User: A loop methionine lies in the site where a 64-residue minibinder meets its target, a Cupin type-2 domain-containing protein from Gammaproteobacteria.

Target: MNAKRNITTLIASGLLALSSLLPMAAQAGDHGAPTKAFTYAMDDNRLEWMNCPAFFAKGCQLAILQGDPSKPNSDVIFKTPGNYDLPEHWHSSAERMILIAGELDLSYEGQPTINIKPGMYIYGPAKLPHSGRCVSAEPCQLFIAFEGPLDAHEGHGH

Starting binder: QEERRRRQREIAREEIRESYKKYKKARREARKNPTEESKRKLKMRRLMYLAYEGMFGPEVPPPR

How do they fit together?

Model: All structures and binding effects here are computed estimates, with no experiment behind them. That methionine is target Met50, and binder Met48, Ala51 and Tyr52 rest on it from helix 2. The same helix reaches target Glu48, Pro53, Asp68 and Pro69, while helix 1 meets target Asn51, Ala54, Phe55 and Glu154.

User: What does M44H/A51V do?

Model: Predicted affinity decreases. In helix 2, Met44 originally lies against target Glu48 and Ile64, and Ala51 against target Met50 and Pro69. The variant cannot be placed reliably. Valine may crowd a tight spot, or histidine may replace methionine poorly, but neither edit is isolated.

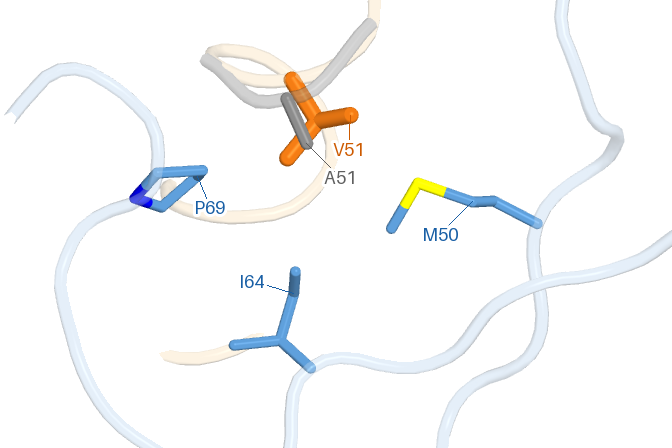
A51V beside target Met50, Ile64 and Pro69, with the old side chain gray, the new one orange and target residues blue. Each close-up shows one of several predicted models, with close polar atoms joined by dashes; the text counts only contacts that most of the models share.

User: And L47Y/L50H?

Model: Predicted affinity increases, making this the running best. On helix 2, Tyr47 keeps leucine's contacts with target Asp68 and Pro69 and also covers Gly67. Binder Leu50 only grazes that loop, whereas His50 hydrogen-bonds to target Asp68 and Ser70. A broad ring and a polar partner plausibly suit this loop, though their shares are unknown.

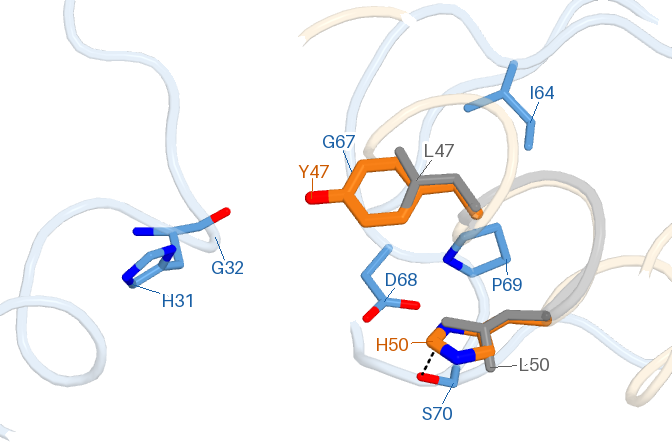
L47Y/L50H at the target loop from Gly67 to Ser70.

User: What happens with R40M/A51N on top of that?

Model: The pair decreases predicted affinity and is dropped. Position 40 in helix 2 only skims the target with either side chain. Binder Asn51 meets target Ser70 instead of Met50 and Pro69, the binder shifts, and its His50 loses the bond to target Asp68. A larger, polar residue may fit poorly in alanine's nonpolar niche.

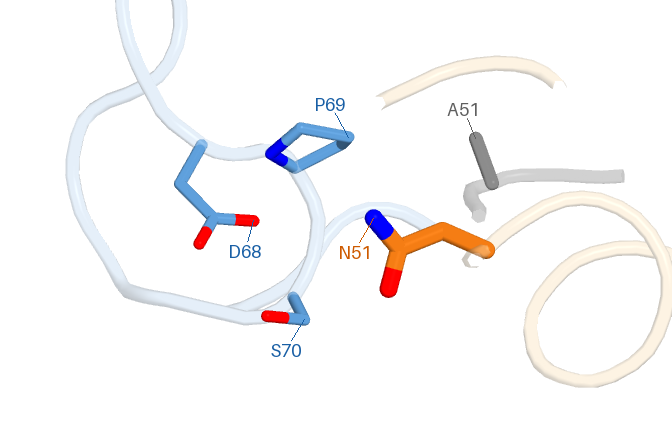
A51N near target Asp68, Pro69 and Ser70, with the old binder laid onto the new pose.

User: How about R45K?

Model: It increases predicted affinity and joins the running best. Both arginine and lysine form a salt bridge from helix 2 to target Glu48, and binder Met44 loses contact with target Ile64. These contacts do not explain the gain.

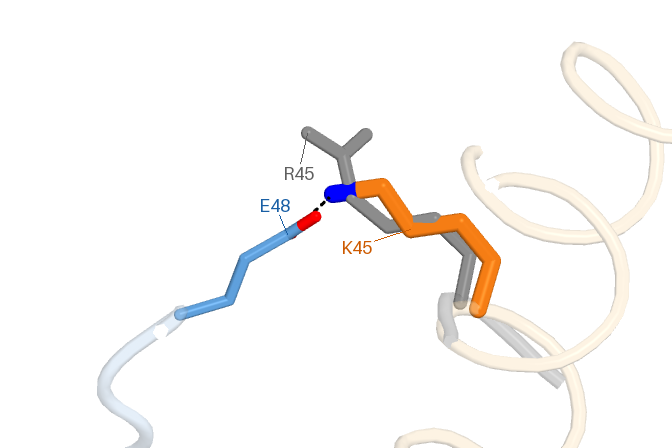
R45K beside target Glu48.

User: What comes of K45T/H50Q?

Model: Predicted affinity decreases sharply. The short Thr45 gives up the salt bridge to target Glu48, and Gln50 loses histidine's bonds to target Asp68 and Ser70. The binder shifts, its Lys41 pairing with Glu48 and its Met55 leaving target Pro53. Losing the hold on the Asp68 loop may contribute, but the edits cannot be separated.

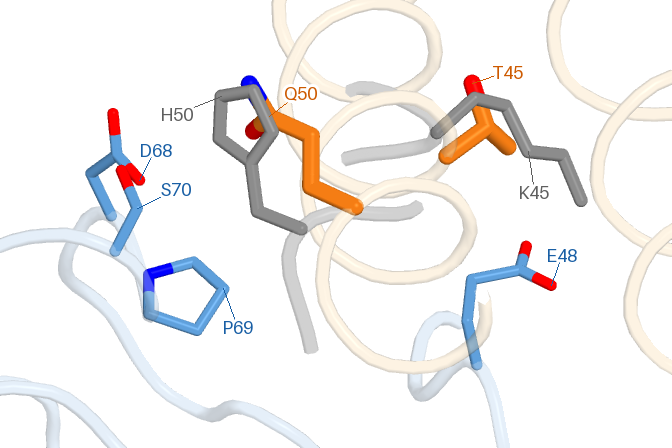
K45T/H50Q with target Glu48, Asp68, Pro69 and Ser70.

User: And Y47L/H50N?

Model: This variant decreases predicted affinity. Binder Leu47 no longer covers target Gly67, and Asn50 keeps a hydrogen bond to target Asp68 but merely rests against Ser70. A bond to Asp68 apparently cannot make up for the reduced contact along the loop.

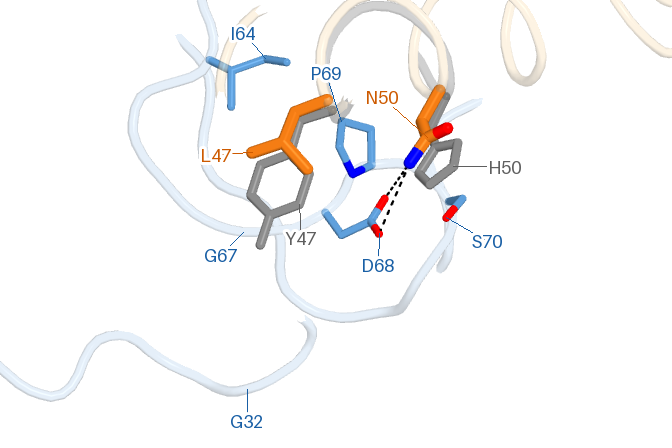
Y47L/H50N beside target Gly67, Asp68, Pro69 and Ser70.

User: What does E36T change?

Model: Predicted affinity holds about level, so the edit is not kept. Neither glutamate nor threonine at this helix 2 position has a lasting target contact. A backbone hydrogen bond appears between binder Gly54 and target Ala152, without evident benefit.

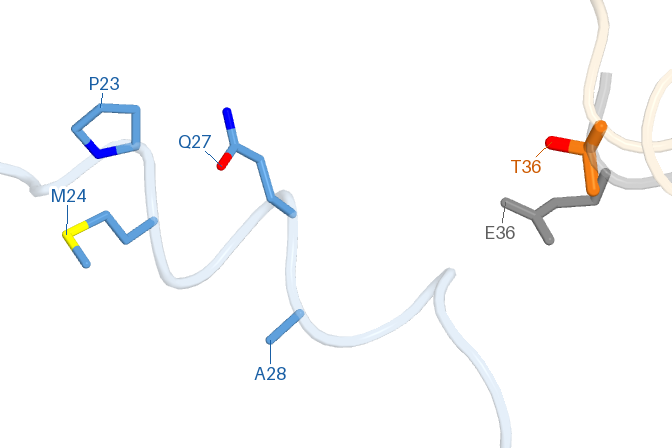
E36T with target Pro23, Met24, Gln27 and Ala28.

User: How does E15A/Y47E fare?

Model: There is a large decrease in predicted affinity. Alanine cannot make the side-chain hydrogen bond from Glu15 in helix 1 to target Asn51, and Glu47 replaces a ring with a negative charge where the binder faces target Asp68. Repulsion is plausible, but the variant has no dependable modeled placement, and either edit could be responsible.

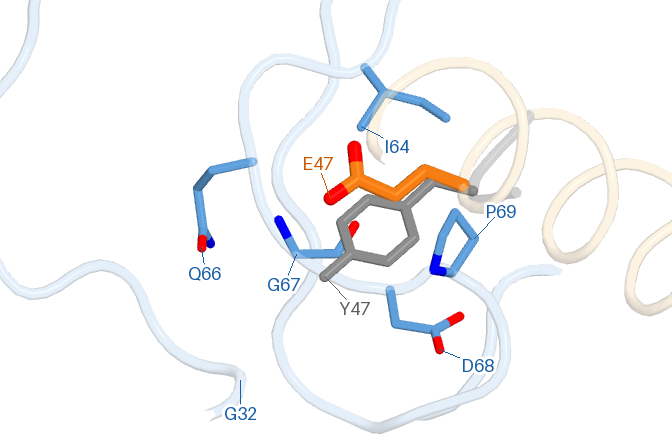
Y47E near target Gly67, Asp68 and Pro69, with the variant laid onto the earlier design's pose.

User: And E15D?

Model: Predicted affinity is essentially unchanged, and Glu15 stays. Aspartate still hydrogen-bonds to target Asn51, suggesting that the shorter acid can do the same job. Binder Tyr52 gains contact with that asparagine, while binder Phe56 leaves target Cys52.

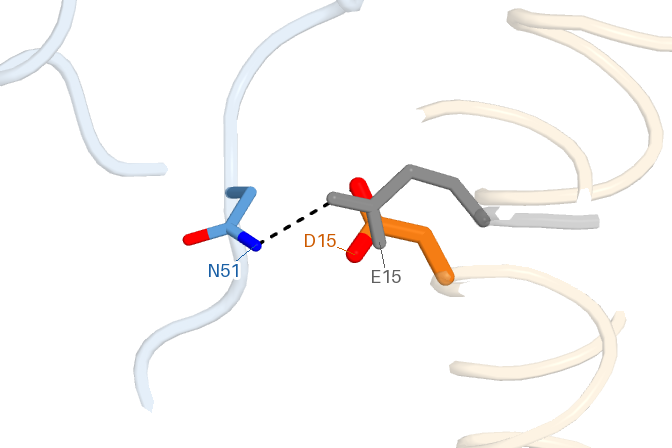
E15D beside target Asn51.

User: What about T35I/H50F?

Model: Together they decrease predicted affinity. Binder loop position 35 has no stable contact before or after. Phe50 lies against target Asp68, Pro69 and Ser70 but cannot form histidine's hydrogen bonds. Their loss is the likelier cause, which suggests a ring alone is insufficient here.

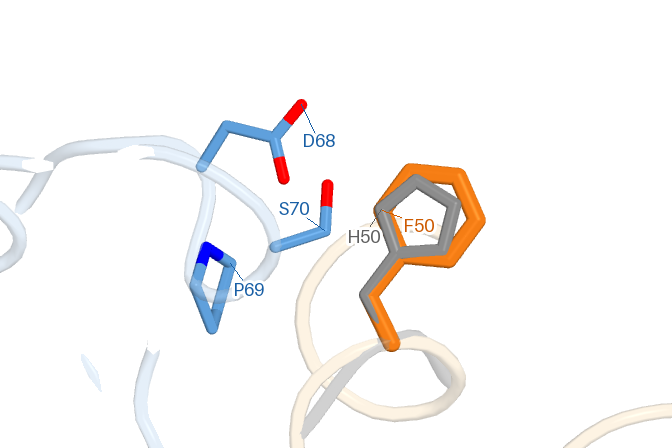
H50F with target Asp68, Pro69 and Ser70.

User: What follows from G54A/F56Q?

Model: Little changes in predicted affinity, and neither edit is kept. In helix 2, position 54 only brushes target Leu150, Asp151 and Ala152 either way. Gln56 gives up phenylalanine's packing against target Cys52, Pro53 and Ala54, while binder Met44 regains target Ile64. The ring seems dispensable, or its loss is offset.

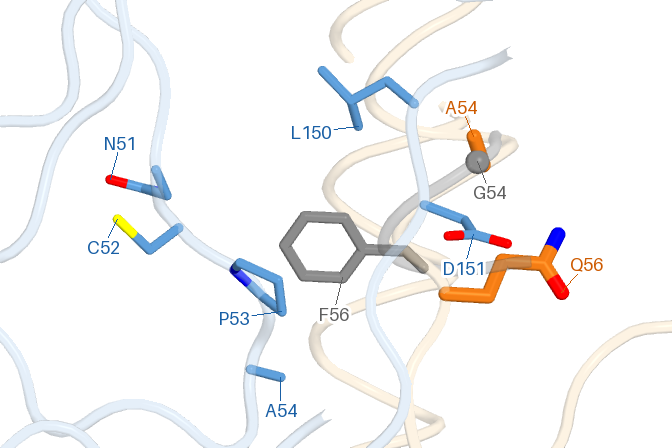
G54A/F56Q near target Cys52, Pro53, Ala54, Leu150 and Asp151.

User: And R4Q/Y47A?

Model: Here predicted affinity decreases. Gln4 in helix 1 loses arginine's salt bridge to target Glu154, and Ala47 scarcely reaches the target loop that tyrosine covers. Alanine is probably too small for that surface, although the missing bridge may also matter.

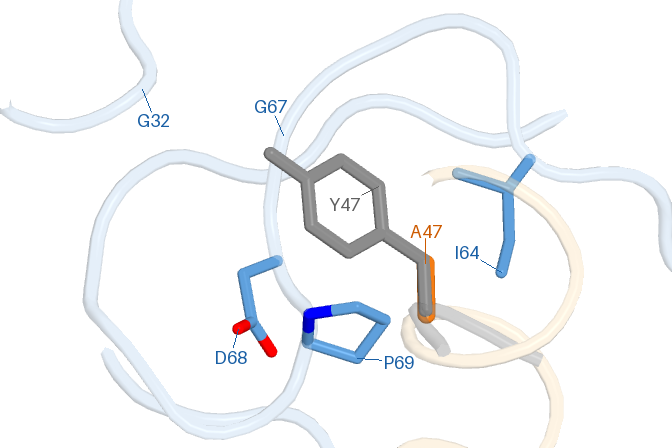
Y47A beside target Ile64, Gly67, Asp68 and Pro69.

User: How does I11T/Y47F compare?

Model: It roughly matches the running best in predicted affinity, without replacing it. Thr11 in helix 1 touches target Ala54 as isoleucine does, and Phe47 covers target Gly67, Asp68 and Pro69 like tyrosine. Contacts rearrange elsewhere, but the ring appears to matter more than its hydroxyl.

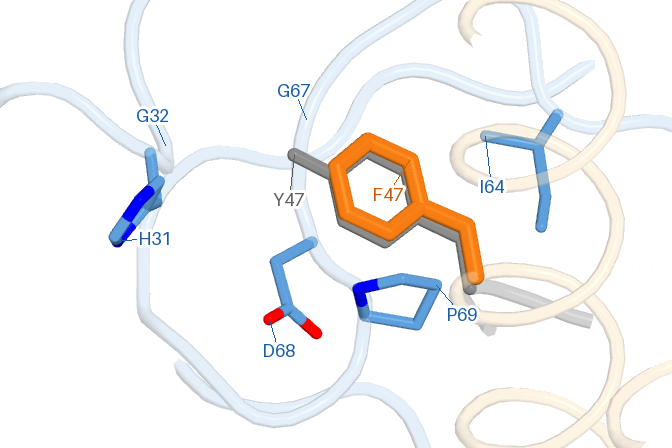
Y47F with target Gly67, Asp68 and Pro69.

User: What about K45Y/F56I?

Model: Predicted affinity stays about the same, so the running best stands. Tyr45 trades the salt bridge to target Glu48 for a hydrogen bond and packing, while Ile56 has no persistent contact with the target's Pro53 loop. New contacts from binder Arg40 to target Arg46, and binder Met44 to target Ile64, may compensate.

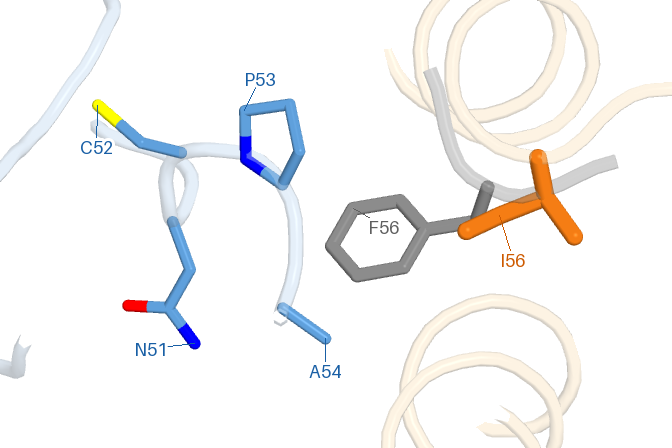
F56I near target Asn51, Cys52, Pro53 and Ala54.

User: And R5D/K45E?

Model: No clear change in predicted affinity results, and the pair is left behind. Asp5 in helix 1 loses a salt bridge that Arg5 makes to target Glu154, and Glu45 puts a like charge beside target Glu48. Added packing, including binder Met55 on target Met50, may offset this, or these bridges may contribute little.

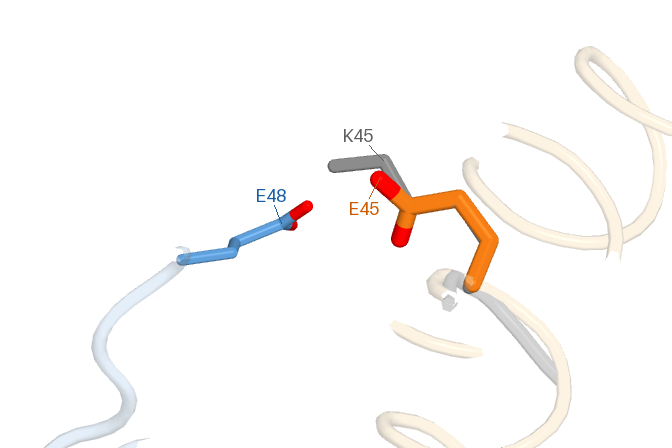
K45E beside target Glu48.

User: What does Q8L/F56M do?

Model: Predicted affinity increases, and this becomes the running best. Leu8 in helix 1 meets target Ala54 and Phe55 as glutamine does, but its nonpolar side chain may suit them better. Met56 retains only target Pro53 from phenylalanine's contacts, and binder Tyr52 gains packing against target Asn51. Neither edit can be credited alone.

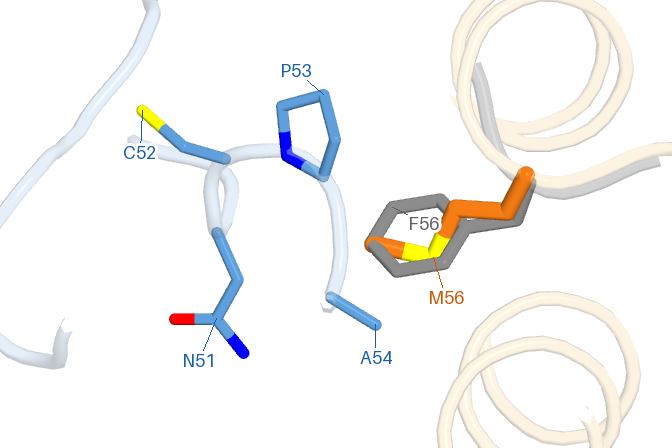
F56M with target Asn51, Cys52, Pro53 and Ala54.

User: Which design is best overall?

Model: The one carrying Q8L/R45K/L47Y/L50H/F56M, with a large increase in predicted affinity over the start and a confidently modeled interface.

Final binder: QEERRRRLREIAREEIRESYKKYKKARREARKNPTEESKRKLKMKRYMYHAYEGMMGPEVPPPR

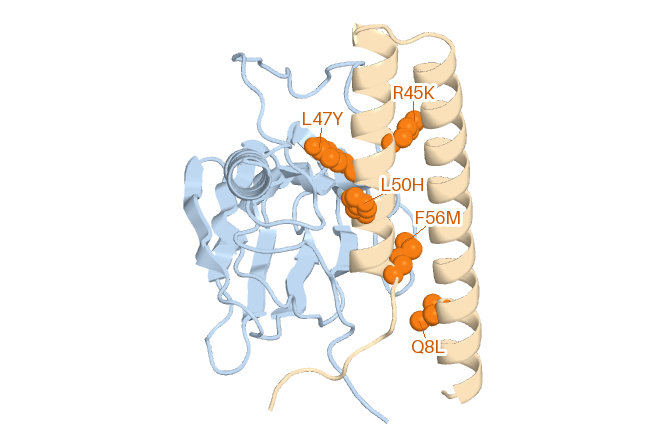
The whole final complex, with the target pale blue, the binder pale orange and side chains that differ from the start as orange spheres.

User: So what does this target want from a binder?

Model: The predictions favor a helix that covers the target's Gly67 to Ser70 loop, with an aromatic ring at binder position 47 and histidine at 50 bonding to target Asp68 and Ser70. Beside these, binder Met48, a small Ala51 and Tyr52 cover target Met50, and binder Met55 meets target Pro53 and Leu150.

They also favor binder Leu8 on the nonpolar patch of target Ala54 and Phe55, together with Met56 on target Pro53. Either acid at binder position 15 can bond to target Asn51. Lysine is preferred over arginine at binder position 45, although its salt bridge appears replaceable.

The variants to avoid shrink binder position 47 or make it acidic, replace His50 with glutamine, asparagine or phenylalanine, or enlarge Ala51. Each of those changes comes paired with another edit, so these cautions remain inferences.